# Antibody variants against an Rgg-family protein

The target is the HTH-type transcriptional regulator Rgg C-terminal domain-containing protein from Lactobacillaceae.

Target sequence: MLKNGSETIDVNWNHQADFLYIILSTALIMAFQGKIPELAQLIKQAGNSIHNEQYLYEKTELHFIKGLLDYLKGDRIVAKQSIKESIDVFQVLNSPKLVDLYNRRWQEFLNRQKIDNKKFR

Starting antibody Fv, numbered sequentially along each chain: VH: EVQLVQSGAEVKKPGSSVKVSCKASGGGSELAVVSWVRQAPGQGLEWMGGIIPGFGKTNYAQKFQGRVTITADESTSTAYMELSSLRSEDTAVYYCARLPLLLNASVSWGQGTLVTVSS VL: NFMLTQPHSVSESPGKTVTISCTRSSGNIEDNSLYWYQQRPGSAPTTVIYRFVLRSSGVPDRFSGSIDSSSNSASLTISGLKTEDEADYYCQSSENIMSPLVFGGGTKLTVL

The predicted pose of the binder on its target:
């Protein structure tokens, strides 16, 4: 979030990185909660903020989150491929901790979908 | 959509090398795999290898290992495939194909480059 | 390490529907993206279907992709056949983003 919201300042590298982190973190929470309209808004906002290769990790995280949205909308085959693509890119980036983290996030997301479905049946 | 334009046809003698270029336009800098695929006359499509430009990561089909070198020049958005120790059975149309990794987007194909190996 | 098997040829009359199959020899077909390419005589391939079911830009909706996990196969269906659909059709898959591209042998579609 911008810490100087009442002042007219340009977003710089530090402020843009904080902004993306907050948006992507919030989007992940909305995905886990199944809040489709809120999630779609945050995905659009994050996508508008990413313009170059300096945000390759954030682009990859956003692609994963787009996959979660597709899953929630019922496009499960395409969703699973987006998840796989995101994790494959983290592998290419030599980021084994992110590979492990996003594999765990994917499994936790799937488990939560099973629990939520049982509760409302 | 990204357009891929390849270098022109070549006639080569056995034992020589050929280097084919593939220039991308319209897609810019998104992360993608550029693959090289060949098609001998009357035959199907055969994968030779691929590269992620910018990272320089390559993978080659076992059949071509040691004879093929794939490179990329990000400043010109151009990938290259070099095949050495040419034989008559290397006569084929050589294609580049580009798959974006972080976009839900289709594969782009170059127009093809005919390489004829004859004495 | 897998193969994709396609029929060598199929034919059908204009206006009719044809289905071209692509069967994966090992591993589950739904676990890896699958693509369909059209190659008209003398031309480069063009992509008609990506990720099993999504049409490339400009491809008519009479082209559709599907999968059948029970037979470990994917299919390209072309309805309302036109003479311009006469081409070779290839399916393609791969394990990962840097893995080898595996192509089917190709299917020659004749529209008579």
């Amino acid at each position: 979030m911008l810490k100087n919201g009442s002042e007219t300042i340009d977003v710089n590298w530090n402020h843009q990185a904080d902004f993306l982190y907050i948006i992507l973190s919030t989007a992940l929470i909305m995905a886990f909660q199944g809040k489709i309209p809120e999630l779609a808004q945050l995905i659009k906002q994050a996508g508008n903020s990413i313009h170059n290769e300096q945000y390759l990790y954030e682009k990859t995280e956003l692609h994963f989150i787009k996959g979660l949205l597709d899953y929630l909308k019922g496009d499960r085959i395409v969703a699973k491929q987006s998840i796989k693509e995101s994790i494959d890119v983290f592998q290419v980036l030599n980021s084994p901790k992110l590979v492990d983290l996003y594999n765990r996030r994917w499994q936790e997301f799937l488990n939560r979908q099973k629990i939520d479905n049982k509760k409302f049946r | 959509e990204v357009q891929l334009v390849q270098s022109g046809a070549e006639v080569k003698k056995p034992g020589s090398s050929v280097k084919v270029s593939c220039k991308a336009s319209g897609g810019g800098s998104e992360l993608a795999v550029v693959s090289w695929v060949r098609q001998a006359p009357g035959q199907g499509l055969e994968w030779m290898g691929g590269i992620i430009p910018g990272f320089g990561k390559t993978n080659y089909a076992q059949k071509f290992q040691g004879r093929v070198t794939i490179t990329a020049d990000e400043s010109t958005s151009t990938a290259y495939m070099e095949l050495s120790s040419l034989r008559s059975e290397d006569t084929a149309v050589y294609y580049c194909a580009r798959l974006p990794l972080l976009l839900n987007a289709s594969v782009s194909w170059g127009q093809g480059t005919l390489v004829t190996v004859s004495s | 390490n897998f193969m994709l098997t396609q029929p060598h040829s199929v034919s059908e009359s204009p206006g009719k529907t044809v289905t071209i199959s692509c069967t994966r020899s090992s591993g589950n077909i739904e676990d890896n993206s699958l693509y369909w390419y059209q190659q008209r005589p003398g031309s480069a391939p063009t992509t008609v279907i990506y990720r099993f079911v999504l049409r490339s830009s400009g491809v008519p909706d009479r082209f559709s992709g599907s999968i059948d996990s029970s037979s470990n196969s994917a299919s390209l269906t072309i309805s309302g056949l036109k003479t311009e659909d006469e081409a070779d059709y290839y399916c393609q898959s791969s394990e990962n983003i840097m893995s080898p591209l595996v192509f089917g042998g190709g299917t020659k579609l004749t529209v008579l």

All structures and binding effects are computed rather than measured, and may be mistaken.

## Heavy serine 29 to glycine, light aspartate 31 to asparagine

Heavy Ser29 grazes target Glu53, while light Asp31 brushes target Gln81 and Lys84. With both replaced, the variant is predicted to bind more weakly than the starting design. Light Asn31 reaches only Lys84, and light Leu54 leaves target Val78, although other contacts form at target Ile77 and Val78. These shifts offer no clear explanation.

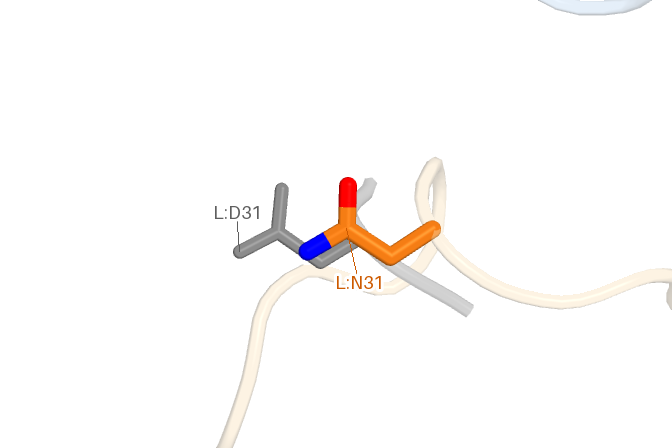
Light aspartate 31 to asparagine, old side chain gray and new orange; target residues, blue in other close-ups, are too distant to appear. Each close-up shows one of several predicted models, with close polar atoms joined by dashes; the text counts only contacts that most of the models share.

## Heavy leucine 102 to isoleucine, light aspartate 31 to isoleucine

Heavy Leu102, in CDR-H3, nestles against target Lys59, Thr60, His63 and Val89, and its backbone hydrogen-bonds to His63. Light Asp31 is peripheral. Isoleucine at both positions is predicted to weaken binding, and no reliable pose emerges. Branching nearer the backbone may fit the leucine's site poorly, though neither change is isolated.

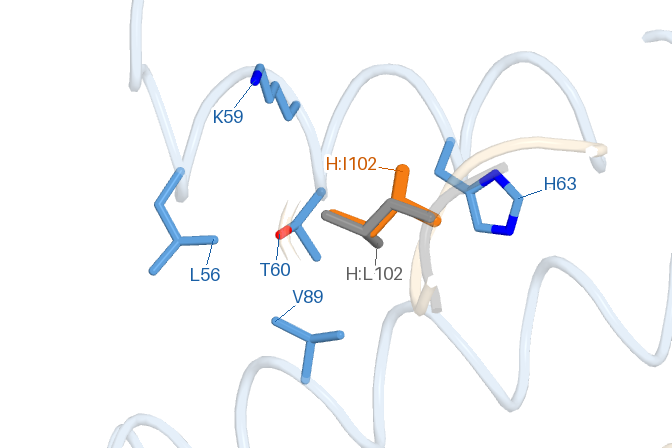
Heavy leucine 102 to isoleucine, with target Leu56, Lys59, Thr60, His63 and Val89.

## Heavy glycine 54 to methionine, light serine 33 to glutamate

Heavy Gly54, in CDR-H2, has no lasting target contact; light Ser33, in CDR-L1, hydrogen-bonds to target Gln81 through backbone and side chain. This variant is predicted to bind much more tightly and becomes the best design so far.

Heavy Met54 rests against target Glu53, and light Glu33 lies against Gln81, keeping the backbone bond. Heavy Leu102 gains a backbone bond to target Glu85. The added contacts plausibly outweigh repulsion between Glu33 and nearby Glu85, but neither change can be credited alone.

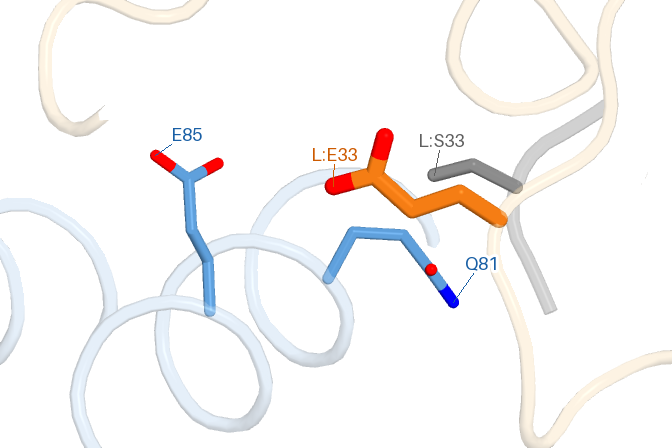
Light serine 33 to glutamate, with target Gln81 and Glu85.

## Heavy serine 29 to arginine, heavy leucine 102 to asparagine

Heavy Ser29 skims target Glu53, whereas heavy Leu102 spans target Lys59, Thr60, His63 and Val89. Replacing both gives much weaker predicted binding than the best design so far. Without a dependable pose the cause is uncertain, but polar asparagine probably cannot reproduce leucine's hydrophobic packing.

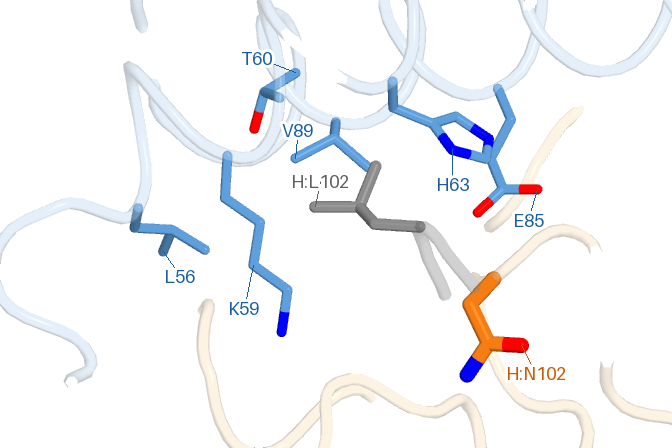
Heavy leucine 102 to asparagine, overlaid on the earlier pose, near target Lys59, Thr60, His63 and Val89.

## Heavy leucine 101 to tyrosine, light arginine 51 to asparagine

Heavy Leu101 lies against target Glu85. Light Arg51, in CDR-L2, forms a salt bridge with that glutamate, hydrogen-bonds to target Ser82 and touches target Gln81. The variant is predicted to bind much more weakly and cannot be placed reliably. Short, neutral asparagine cannot supply the salt bridge, and tyrosine may crowd the site.

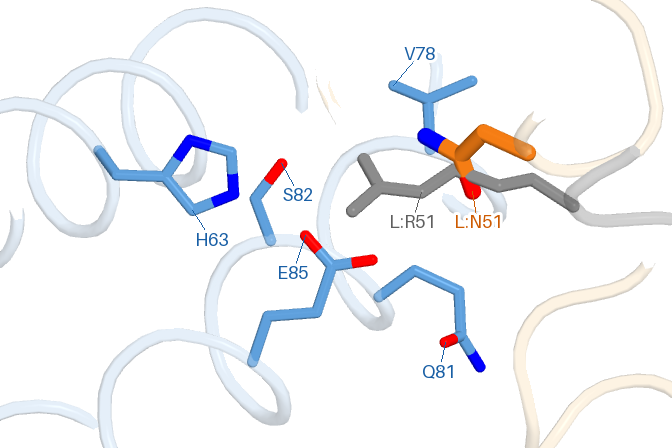
Light arginine 51 to asparagine, with target His63, Val78, Gln81, Ser82 and Glu85.

## Heavy phenylalanine 55 to leucine, light glutamate 95 to aspartate

Heavy Phe55 covers target Leu56, Val92 and Leu93; light Glu95, in CDR-L3, makes a backbone hydrogen bond to target Lys84. With the smaller residues, the antibody is predicted to bind more tightly, and both are carried forward.

Light Asp95 keeps the bond, and heavy Leu55 retains Val92 and Leu93. Heavy Leu31 takes over Leu56, while heavy Lys57 bonds to the Val92 backbone. Leucine may preserve hydrophobic contact while letting its neighbours settle closer.

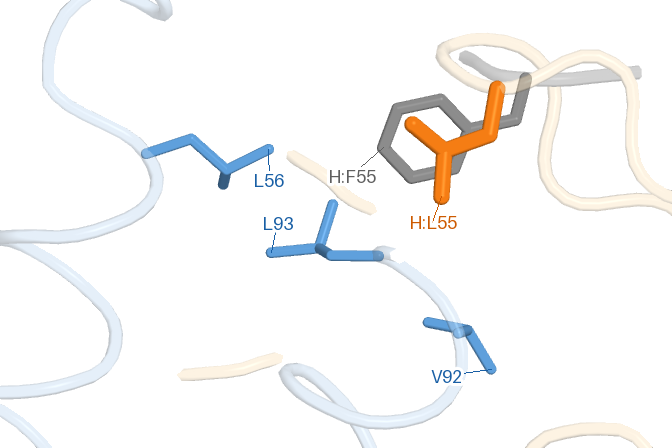
Heavy phenylalanine 55 to leucine, with target Leu56, Val92 and Leu93.

## Light glutamate 33 to leucine, light aspartate 95 to histidine

Light Glu33, near target Glu85, bonds through its backbone to target Gln81, as light Asp95 does to target Lys84. Predicted binding is much weaker once both are replaced. Light Leu33 keeps its bond, but light His95 disengages and light Asn96 also loses Lys84. Disruption around this lysine, which may favor an acidic neighbour, is the likelier cause.

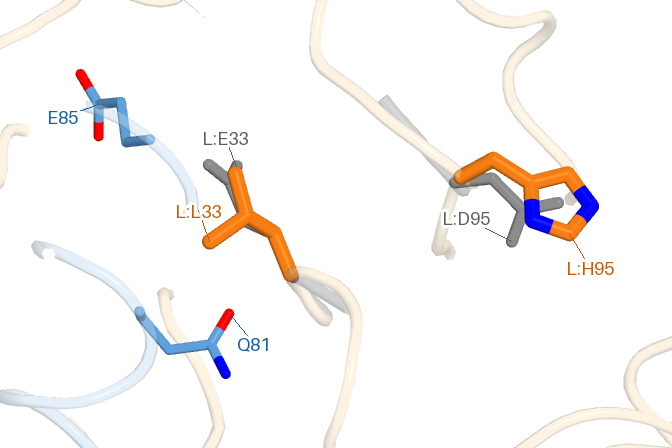
Light glutamate 33 to leucine and aspartate 95 to histidine, with target Gln81 and Glu85.

## Light isoleucine 97 to lysine, light methionine 98 to tyrosine

Light Ile97 sits against target Asp88 and Val89, and light Met98 just reaches target Val92. This variant is predicted to bind much more weakly. Light Lys97 forms a salt bridge with target Glu85 and light Tyr98 meets Val92, but heavy Leu55 loses Val92 and heavy Leu102 loses its Glu85 bond. The new charge pair apparently cannot repay the disturbed packing.

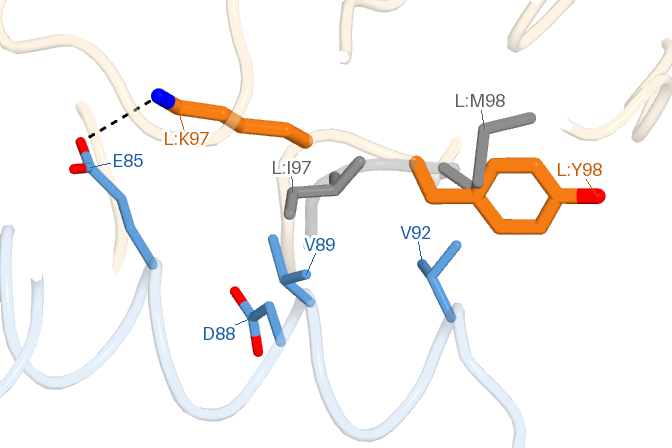
Light isoleucine 97 to lysine and methionine 98 to tyrosine, with target Glu85, Asp88, Val89 and Val92.

## Heavy asparagine 104 to aspartate, light phenylalanine 52 to leucine

Heavy Asn104 hydrogen-bonds to target Ser82, and light Phe52 leans on target Ile77 and Gln81. Predicted binding is about the same, so neither change is kept. Light Leu52 preserves both contacts, suggesting that the ring is unnecessary, while heavy Asp104 gives up a seemingly dispensable bond.

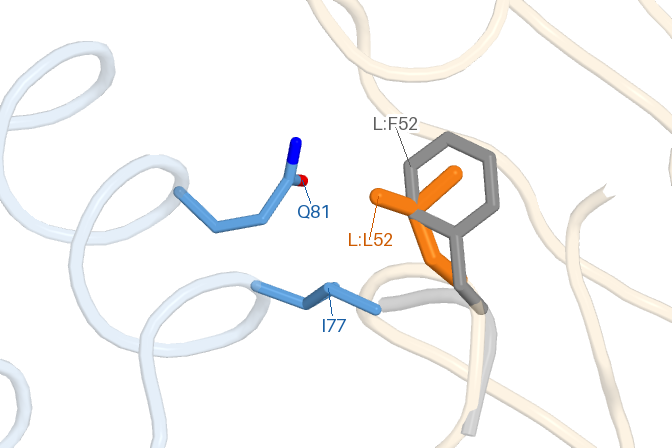
Light phenylalanine 52 to leucine, with target Ile77 and Gln81.

## Heavy leucine 103 to serine, light asparagine 32 to serine

Heavy Leu103 grazes target Lys59 and His63, and light Asn32 brushes target Gln81 and Lys84. The double-serine variant is predicted to bind more tightly, making it the best design so far.

Heavy Ser103 remains marginal. Light Ser32 takes over the backbone bond to Gln81 from light Glu33, which now lies near target Asp88 instead of Glu85. A better-seated CDR-L1 may contribute, although the contacts show no obvious net gain.

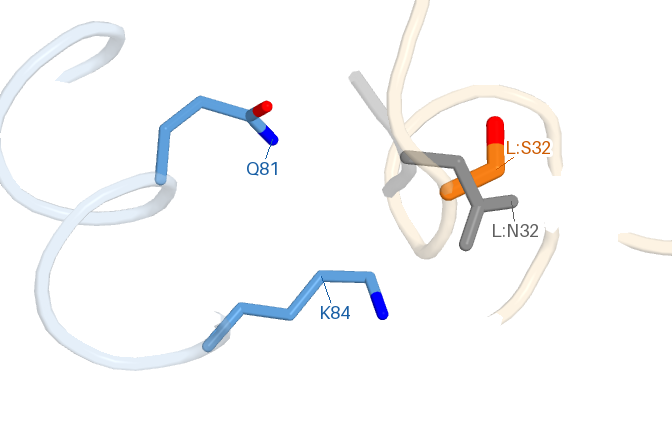
Light asparagine 32 to serine, with target Gln81 and Lys84.

## Light aspartate 31 to leucine, light leucine 54 to asparagine

Light Asp31 scarcely reaches target Lys84, while light Leu54 rests on target Val78. The changes leave predicted binding essentially level and are dropped. Light Asn54 only skims Val78, and hydrogen bonds to target Ser82 and Lys84 disappear. A new salt bridge between light Glu33 and Lys84 may compensate.

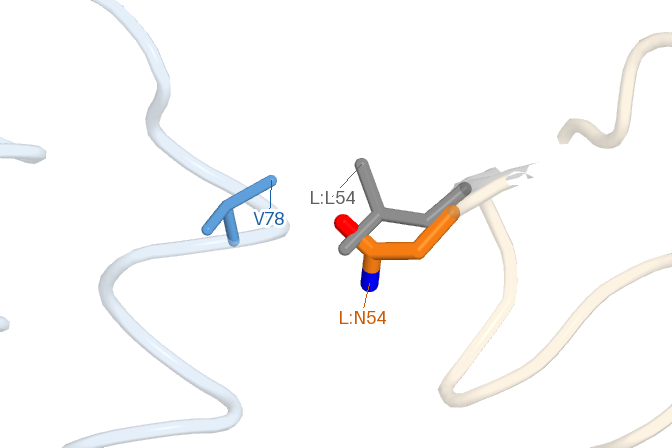
Light leucine 54 to asparagine, with target Val78.

## Heavy lysine 57 to isoleucine, light leucine 54 to valine

Heavy Lys57 lies along target Val92, hydrogen-bonding to its backbone and to target Asn94; light Leu54 contacts target Val78. The variant is predicted to bind about as tightly and is not adopted. Heavy Ile57 keeps only the packing, suggesting that those bonds add little. Light Val54 largely withdraws from Val78, perhaps offset by light Phe52 regaining target Ile77.

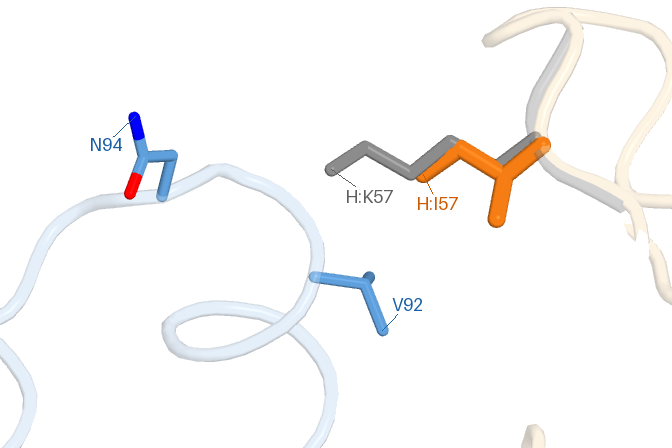
Heavy lysine 57 to isoleucine, with target Val92 and Asn94.

## Heavy leucine 102 to histidine, light aspartate 31 to proline

Heavy Leu102 still occupies its site among target Lys59, Thr60, His63 and Val89, and light Asp31 brushes target Lys84. Much weaker binding is predicted, with no trustworthy pose. Histidine's polar ring probably suits this site poorly, though proline could also distort CDR-L1.

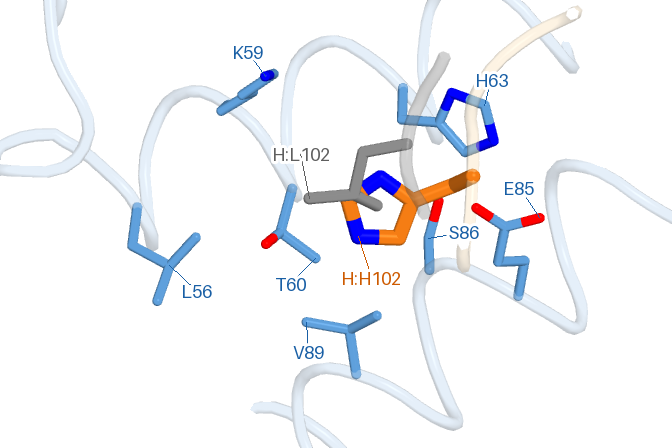
Heavy leucine 102 to histidine, overlaid on the earlier pose, near target Lys59, Thr60, His63 and Val89.

## Heavy isoleucine 52 to methionine, light glutamate 33 to leucine

Heavy Ile52 touches target Val92, and light Glu33 sits near the like-charged target Asp88. Predicted binding hardly moves, and the best design so far stands. Heavy Met52 retains Val92, while light Leu33 settles against target Lys84. Tolerance of leucine here suggests that light His95 drove the earlier loss, although the surrounding residues differ.

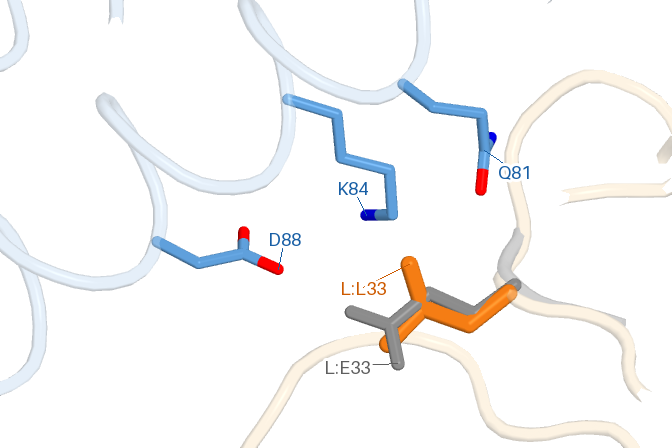
Light glutamate 33 to leucine, with target Gln81, Lys84 and Asp88.

## Heavy proline 100 to valine, heavy alanine 105 to serine

Neither heavy Pro100 nor heavy Ala105 consistently contacts the target. The variant is predicted to bind about equally well and is set aside. The replacements make no lasting contact either, which probably explains their neutrality.

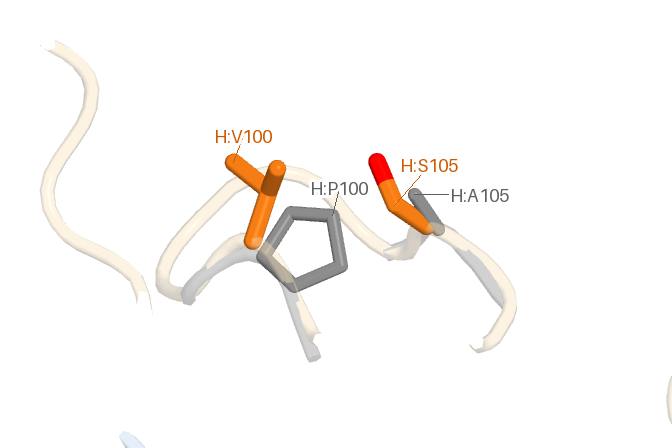
Heavy proline 100 to valine and alanine 105 to serine, with no target residue near enough to draw.

## The final design and the target's preferences

The best design overall carries heavy Met54, Leu55 and Ser103 with light Ser32, Glu33 and Asp95. It is predicted to bind much more tightly than the start, through a confidently modelled interface.

Final sequence: VH: EVQLVQSGAEVKKPGSSVKVSCKASGGGSELAVVSWVRQAPGQGLEWMGGIIPMLGKTNYAQKFQGRVTITADESTSTAYMELSSLRSEDTAVYYCARLPLLSNASVSWGQGTLVTVSS VL: NFMLTQPHSVSESPGKTVTISCTRSSGNIEDSELYWYQQRPGSAPTTVIYRFVLRSSGVPDRFSGSIDSSSNSASLTISGLKTEDEADYYCQSSDNIMSPLVFGGGTKLTVL

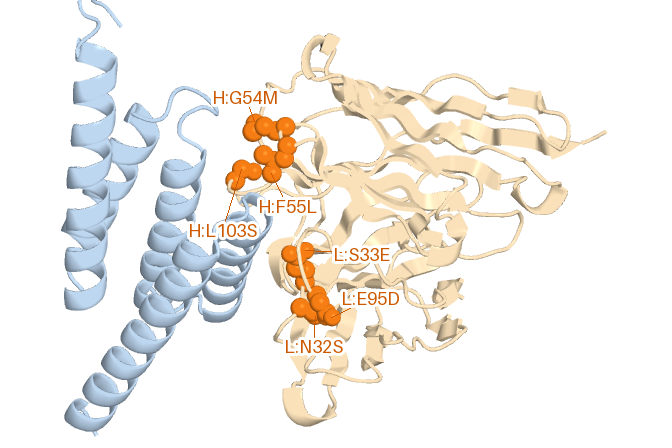
The final complex, with the target pale blue, the antibody pale orange and the changed side chains as orange spheres.

The predictions favor hydrophobic packing against the target's helices: leucine at heavy 102 against target Lys59, Thr60, His63 and Val89, aliphatic side chains at heavy 31, 52 and 55 over target Leu56, Val89, Val92 and Leu93, and isoleucine at light 97 against target Asp88 and Val89. Methionine at heavy 54 extends this surface to target Glu53.

Among polar residues, they favor arginine at light 51 opposite target Glu85, aspartate at light 95 and asparagine at light 96 engaging target Lys84, and a CDR-L1 backbone bond to target Gln81. Heavy 57, 100, 104 and 105 and light 52 and 54 appear more tolerant.

Because the changes came in pairs, individual assignments remain inferences. The predictions nonetheless argue against replacing heavy Leu102, even with isoleucine, removing the light Arg51 salt bridge, placing histidine at light 95, or trading the packing of light Ile97 for a charge.